# Reading a nanobody interface with ribonuclease VapC

The target is ribonuclease VapC from Ferroacidibacillus organovorans: MKILLDTNVILRFILKDHDTMSPAARDLISKAASGEVQLLLDSVIIAECCFVLSGRVYAFSKSDIASVISKMITLKGIIVDDARRINDALELFSKHNVDFADAYLAAAAKIEDLFIASFDRDFSKLGVSVYGL

The starting design is a nanobody of 123 residues: QVQLQESGGGLVQAGGSLRLTCALSERNDDIATLGWFRQPPGKEREFVASLNLFFGIIHYTDSVKGRFTISRDNAENTLYLQMNSLKTEDTAVYYCAASKILLGSRLELYDYWGQGTQVTVSS

The predicted pose of the binder on its target:
């Protein structure tokens, strides 16, 4: 059975901050770890998790966030579209002052040898080619 | 409510080894991360190592990498810190701690704390 995974479920899993939803989230992720279910995890959901967890409210370290998400996507029942691009993006996110969305774009540019069109100077710090605007 | 008890501290010469032990009084399904922290004389409490119980993720602060090893005996409900090649700057009160959160390098995220054990490294 394939199930789409939503941001709030991941947050409840990580934070253990809700009496009923957090145990349910941890049970669901455990079923994915055993291969009992398949959870589809889109990169947009990963980006939202990274944004929320690293934001002013929670202020978790980007290294901790990247470590947990990188391990979560290795579970048998966690299905992602592009594990290489996601892992490369998580590494850039953890090591540089960029959000996951920019890191994800930079990872794609490196993998496919493409230019990035952007007004943001942060991309030059990630070692990618910037298209002149 | 989980209680944590450290032991194994003491006086040791530089270059020596100690093994710290943290006994947890009961299992708590809410605990997601176990950690070791230390407070050097006149300084703030600082992160040493953590072990994520769900994924097995281990993290060390840079100054102890390659010298310290965090581990757990699940059957004994015990956390360990093996400290090798000790330096005088490792002198501190060492605390074990537990958190409900899967992210574990920040001190303020830990809910349960031991009372600490003194480690003194002499030259």
């Amino acid at each position: 059975m394939k199930i789409l995974l939503d941001t709030n479920v991941i947050l409840r899993f990580i934070l253990k901050d809700h009496d009923t939803m957090s145990p349910a989230a941890r049970d669901l992720i455990s079923k994915a770890a055993s291969g009992e279910v398949q959870l589809l995890l889109d990169s947009v959901i990963i980006a939202e998790c990274c944004f929320v967890l690293s934001g002013r409210v929670y202020a978790f370290s980007k290294s901790d966030i990247a470590s947990v998400i990188s391990k979560m996507i290795t579970l048998k029942g966690i299905i992602v579209d592009d594990a290489r691009r996601i892992n490369d993006a998580l590494e850039l996110f953890s090591k540089h002052n960029v959000d996951f969305a920019d890191a994800y774009l930079a990872a794609a540019a490196k993998i496919e040898d493409l230019f990035i069109a952007s007004f943001d100077r942060d991309f030059s710090k990630l070692g990618v080619s910037v298209y002149g605007l | 409510q989980v209680q944590l008890q450290e032991s194994g501290g003491g006086l040791v010469q530089a270059g020596g080894s100690l093994r710290l032990t943290c006994a947890l009084s009961e299992r708590n399904d809410d605990i997601a991360t176990l950690g070791w922290f230390r407070q050097p004389p006149g300084k703030e409490r600082e992160f040493v190592a953590s072990l994520n119980l769900f994924f097995g993720i281990i993290h060390y602060t840079d100054s102890v990498k390659g010298r310290f090893t965090i581990s757990r005996d699940n059957a004994e409900n015990t956390l360990y810190l093996q400290m090798n090649s000790l330096k005088t700057e490792d002198t501190a009160v060492y605390y074990c701690a537990a958190s409900k959160i899967l992210l574990g390098s920040r001190l303020e995220l830990y809910d349960y704390w031991g009372q600490g054990t003194q480690v003194t490294v002499s030259s």

Every structure and outcome here is computed, and none is measured. Residues are numbered sequentially along each chain, without an antibody numbering scheme.

The nanobody sits against target helices and neighboring loops. In CDR1, D30 forms a salt bridge with target K16. In CDR2, F54 lies against target F13 and I29, F55 against F13, V68, K71, M72 and L75, and I57 against S67, V68 and K71. In CDR3, I101, L102, L103 and L109 cover a hydrophobic stretch of the target that includes I14, L15 and F60. Nanobody L102 also makes a backbone hydrogen bond with target I14, and S105 bonds to target D64.

Each mutant carries one or more swaps in the nanobody and is compared with the current lead, initially this design.

## 1. F55Q

F55 in CDR2 rests on target F13, V68, K71, M72 and L75. With glutamine there, the mutant comes out far behind in the prediction and cannot be placed on the target with confidence. A flexible, polar amide is probably a poor substitute for a ring on this largely hydrophobic patch.

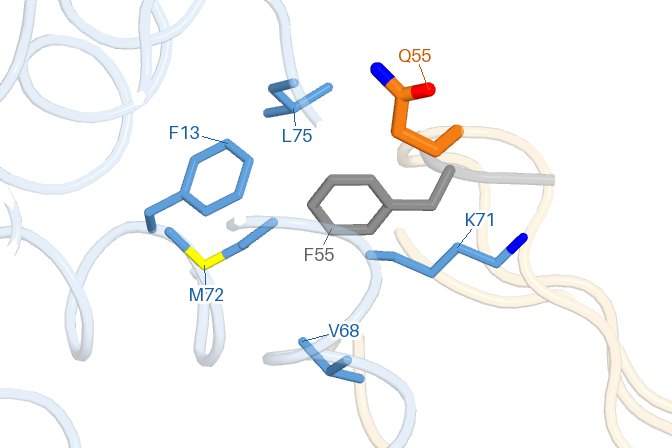
F55Q beside target F13, V68, K71, M72 and L75, with the old side chain gray, the new one orange and target residues blue. Throughout, dashed lines are the polar contacts of just the one model drawn; the discussion ignores those that don't recur across predictions.

## 2. A32D + L109R

A32 in CDR1 only grazes target R26, while L109 in CDR3 leans on target F60. Predicted affinity increases greatly, and this mutant becomes the current lead.

D32 forms salt bridges with target K16 and R26. R109 keeps the F60 contact and adds a hydrogen bond to the backbone of target Y58. Placing an acid between basic residues is an appealing explanation, but the swaps arrive together, so neither can claim the gain alone.

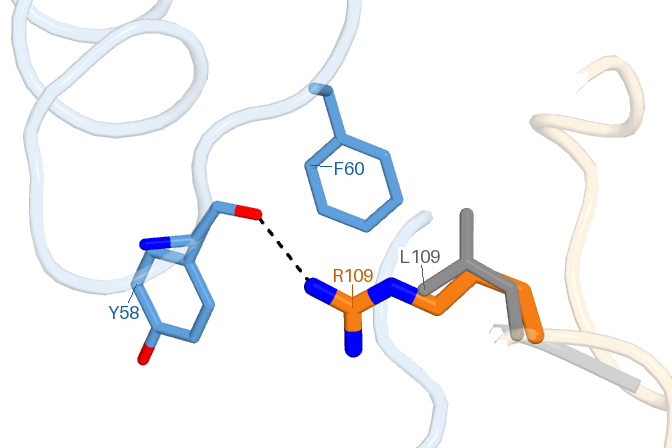
L109R with target Y58 and F60.

## 3. F54G + I101V

In the current lead, F54 touches target F13, R26 and I29, and I101 touches target L15 and F60. The pair is strongly disfavored by the calculation, which yields no reliable binding pose. Both swaps remove hydrophobic surface, and glycine may also loosen CDR2, but their effects cannot be separated.

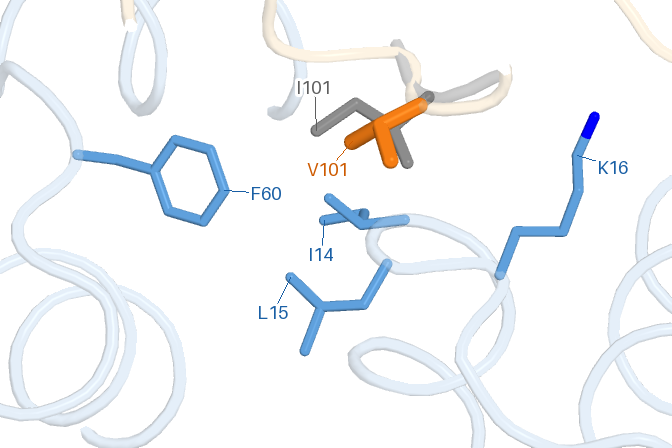
I101V near target I14, L15, K16 and F60.

## 4. I101T

This swap changes only I101, the CDR3 residue against target L15 and F60. The mutant ranks better and takes over as the current lead.

T101 keeps the L15 contact and gives up F60, while neighboring L102 hydrogen-bonds backbone to backbone with target I14, and G104 bonds to target D64. Threonine retains isoleucine's branching near the backbone but is smaller and carries a hydroxyl, which may help the loop settle against the target's main chain.

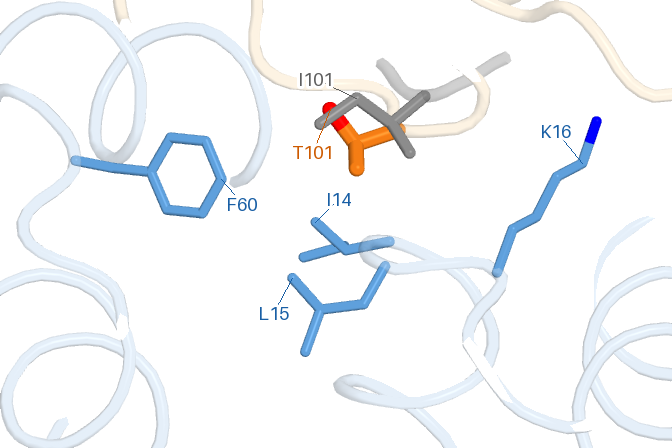
I101T near target I14, L15, K16 and F60.

## 5. F55H

Histidine replaces the phenyl ring that covers the target patch around F13, M72 and L75. The swap is predicted to be severely damaging, and the pose becomes uncertain. Aromatic character alone seems insufficient when the ring is smaller and more polar.

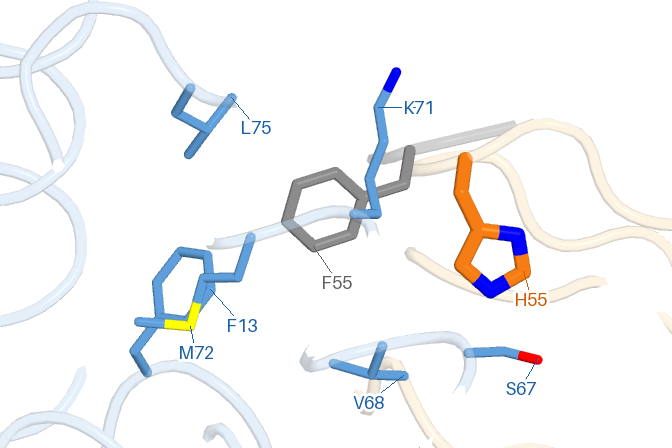
F55H amid target F13, S67, V68, K71, M72 and L75.

## 6. F55E

The patch under F55 also includes target K71, a possible partner for an acid. This mutant ranks far worse. E55 touches only K71, without forming a salt bridge, and nanobody F54 loses target R26. The carboxylate apparently offers nothing to offset the lost hydrophobic packing.

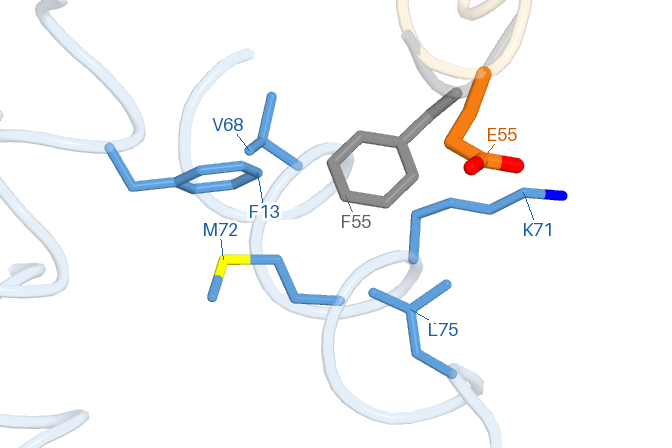
F55E with target F13, V68, K71, M72 and L75.

## 7. F54E

In the current lead, F54 lies against target F13 and R26. With glutamate, predicted affinity decreases. E54 does form a salt bridge with R26, but it leaves F13. The ion pair is probably worth less than the ring's packing, perhaps because nanobody D32 already pairs with R26.

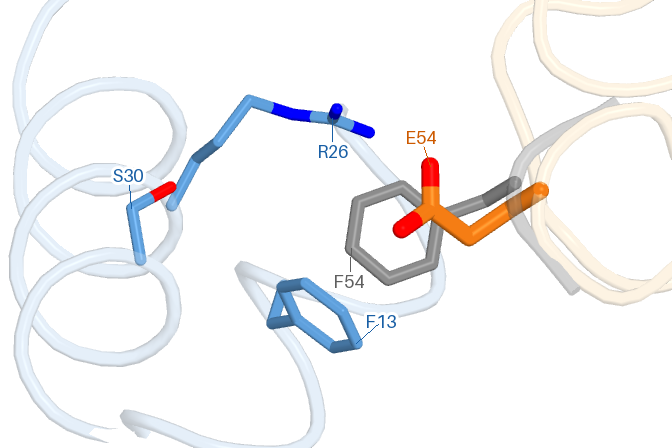
F54E near target F13, R26 and S30.

## 8. R109M

R109 now rests against target Y58 and F60. Methionine is predicted to be tolerated, with no real change in rank, so the current lead keeps arginine. M109 retains only F60. The positive charge thus looks dispensable, which hints that A32D supplied much of the gain in mutant 2.

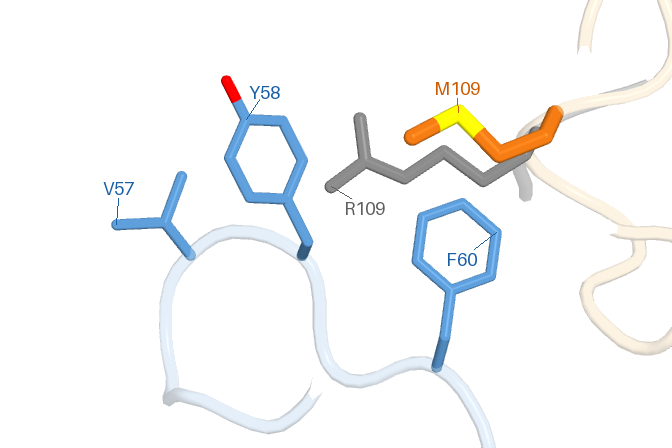
R109M beside target V57, Y58 and F60.

## 9. F55Y

Tyrosine adds just a hydroxyl to the ring lying on target F13, V68, K71, M72 and L75. Predicted affinity falls sharply. Of those partners Y55 retains only K71, and a new contact between nanobody H59 and target S63 does not compensate. The likely problem is a polar tip pointing into a hydrophobic site.

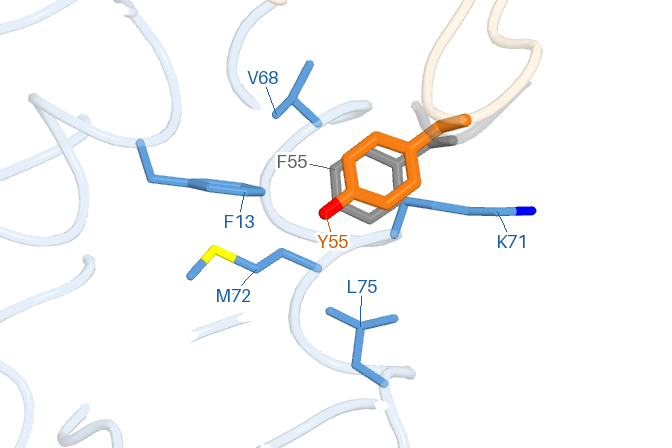
F55Y with target F13, V68, K71, M72 and L75.

## 10. D32H + F55S

D32 makes the salt bridges to target K16 and R26, and F55 covers the patch around target M72. The mutant comes out far behind in the prediction, with no trustworthy pose. It sacrifices both a negative charge and a large hydrophobic group, and either loss could be responsible.

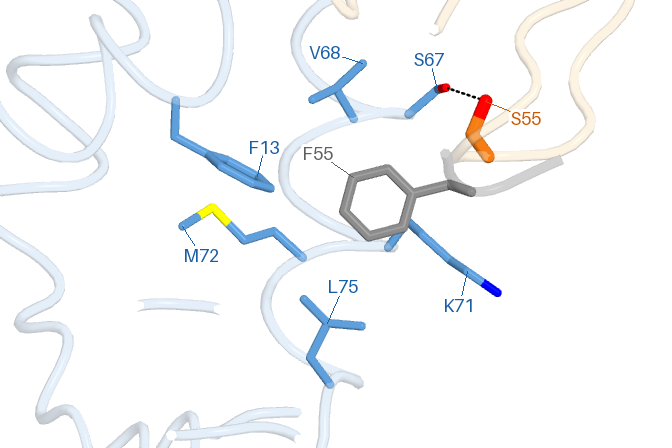
F55S amid target F13, S67, V68, K71, M72 and L75.

## 11. R106Q

R106 in CDR3 lies along target A59 and F60 and hydrogen-bonds to the A59 backbone. The calculation rates glutamine about the same, and the swap is not carried forward. Q106 still touches F60 and bonds to the backbone of target A59 and S61. A flexible polar side chain seems sufficient here, with or without a charge.

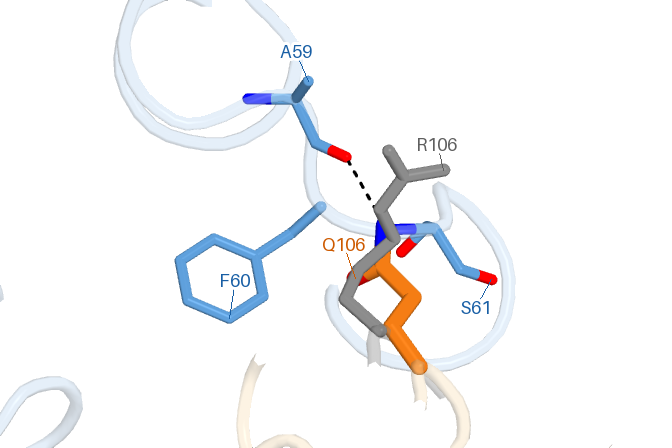
R106Q against target A59, F60 and S61.

## 12. F55R + H59F

F55 sits on the patch around target F13 and M72, while H59, also in CDR2, touches target D64 and hydrogen-bonds to target S67. Together the swaps rank far worse, and the model cannot settle on a pose. Arginine brings charge to a hydrophobic site beside target K71, and phenylalanine cannot make histidine's hydrogen bond, so both are suspects.

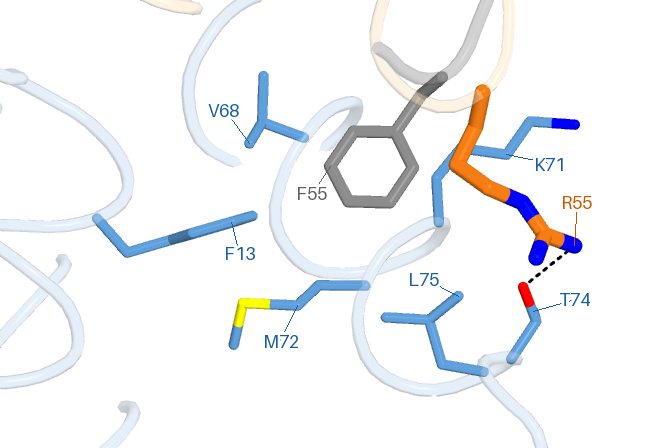
F55R near target F13, V68, K71, M72, T74 and L75.

## 13. F55W

Tryptophan puts a larger ring system where F55 meets target F13, V68, K71, M72 and L75. Predicted affinity is essentially unchanged, and the current lead retains phenylalanine. W55 preserves all those contacts except V68. Taken with the other swaps here, this suggests that the site needs a broad, mostly nonpolar ring, although extra size brings no benefit.

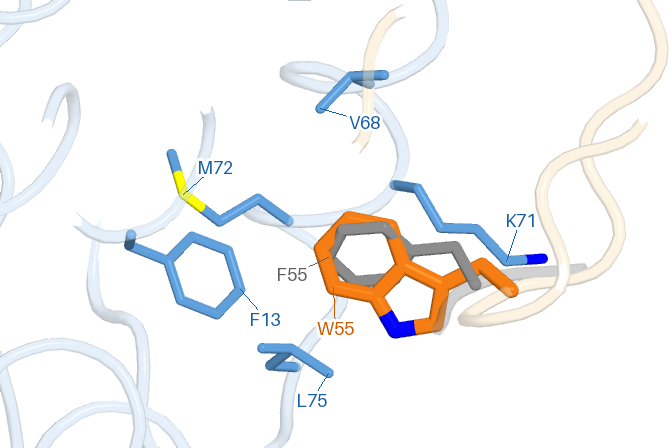
F55W with target F13, V68, K71, M72 and L75.

## 14. G104S

G104 in CDR3 reaches target D64 through a backbone hydrogen bond. Serine is predicted to be advantageous, making this mutant the current lead.

S104 keeps that bond and adds one from its hydroxyl to D64, although nanobody H59 loses its contacts with target D64 and S67. A small donor suits the nearby carboxylate, and replacing glycine may also steady the loop.

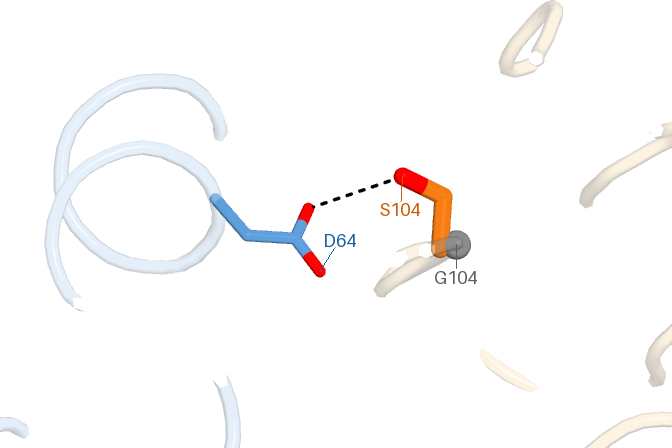
G104S next to target D64.

## 15. T101L

T101 touches target L15 and, in the current lead, hydrogen-bonds to the backbone of target I14. Leucine is strongly disfavored by the calculation.

L101 contacts target F60 instead, while nanobody L102 loses its backbone bond to I14 and L103 loses target L53. Isoleucine also lacks a hydroxyl yet allowed that backbone bond in the starting design, so shape probably matters too. Leucine branches farther out and may displace the loop.

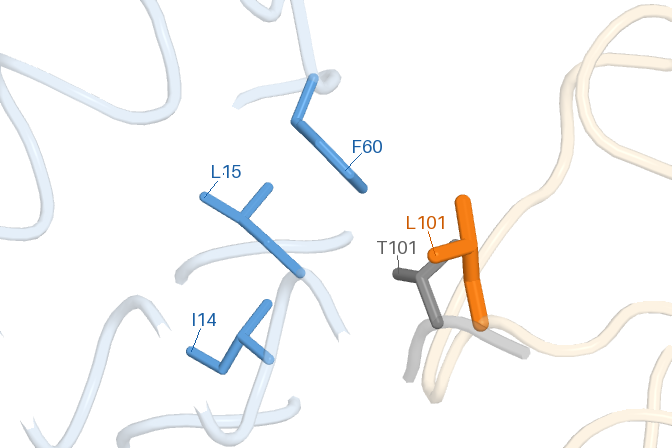
T101L near target I14, L15 and F60.

## 16. D32N + S99T

D32 pairs with target K16 and R26, whereas S99 in CDR3 has no consistent target contact. Predicted affinity decreases greatly.

N32 keeps only a hydrogen bond to R26, and a salt bridge from nanobody D30 to K16 does not rescue the mutant. T99 makes no lasting contact either. Losing the charge is the likelier cause, but an effect of T99 on loop shape cannot be excluded.

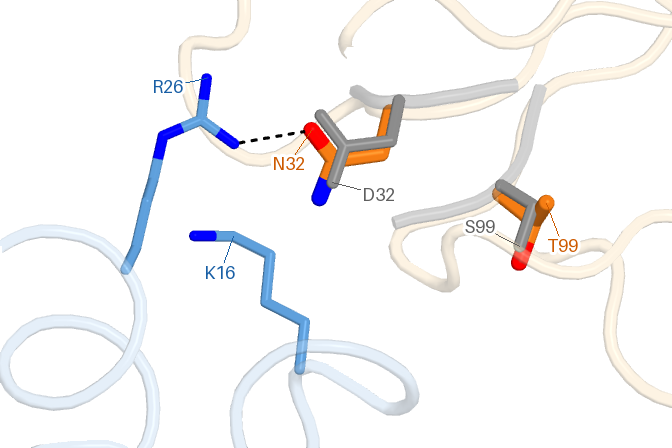
D32N + S99T, shown with target K16 and R26.

## 17. R106F

In the current lead, R106 lies against target A59 and F60. The phenylalanine mutant ranks far worse.

F106 touches target F60 and S61, but elsewhere in CDR3, K100 loses target K16, T101 loses L15, and S104 loses its side-chain bond to D64. Since glutamine was tolerated in an earlier lead, the missing charge is an unlikely cause. The rigid, nonpolar ring may instead shift the loop.

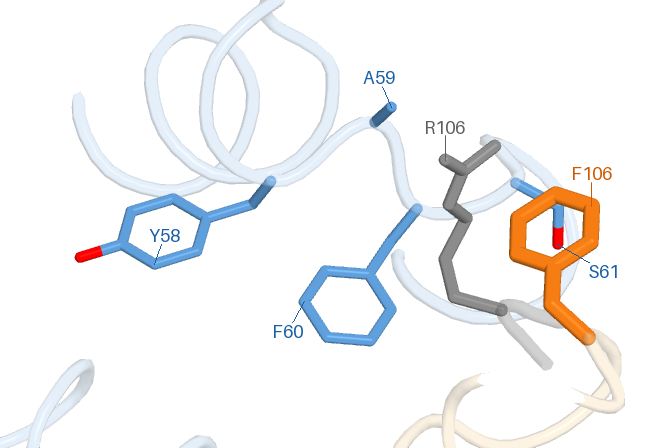
R106F beside target Y58, A59, F60 and S61.

## The final design

Mutant 14 is the best overall and carries A32D + I101T + G104S + L109R. It comes out far ahead of the start in the prediction, with a confidently modelled interface.

Its sequence is: QVQLQESGGGLVQAGGSLRLTCALSERNDDIDTLGWFRQPPGKEREFVASLNLFFGIIHYTDSVKGRFTISRDNAENTLYLQMNSLKTEDTAVYYCAASKTLLSSRLERYDYWGQGTQVTVSS

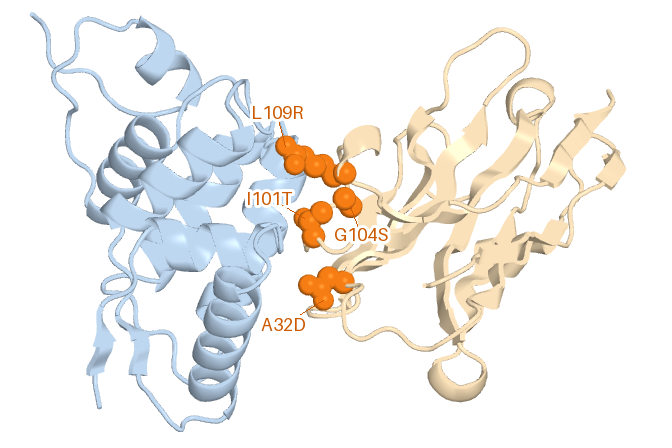
The final complex, with the target pale blue, the nanobody pale orange and side chains that differ from the start as orange spheres.

## What this target wants from a binder

The predictions favor a hydrophobic center with well-placed polar partners around it. Nanobody position 55 needs a large, mostly nonpolar ring, phenylalanine or tryptophan, against target F13, K71, M72 and L75. Position 54 does better with phenylalanine than with an acid. Nanobody I57, L102 and L103 supply further packing, around target V68 and I14, though they were never varied.

Among the polar positions, the calculation favors aspartate at 32 facing target K16 and R26, although that evidence comes from paired swaps. It prefers threonine at 101, beside the target I14 backbone, and serine at 104, which joins S105 in bonding to target D64. There is more freedom near target F60, where arginine or glutamine serves at 106 and arginine or methionine at 109.

The predictions argue against small, polar or charged residues at 55, even tyrosine, and against leucine at 101, phenylalanine at 106 and, less certainly, losing the charge at 32.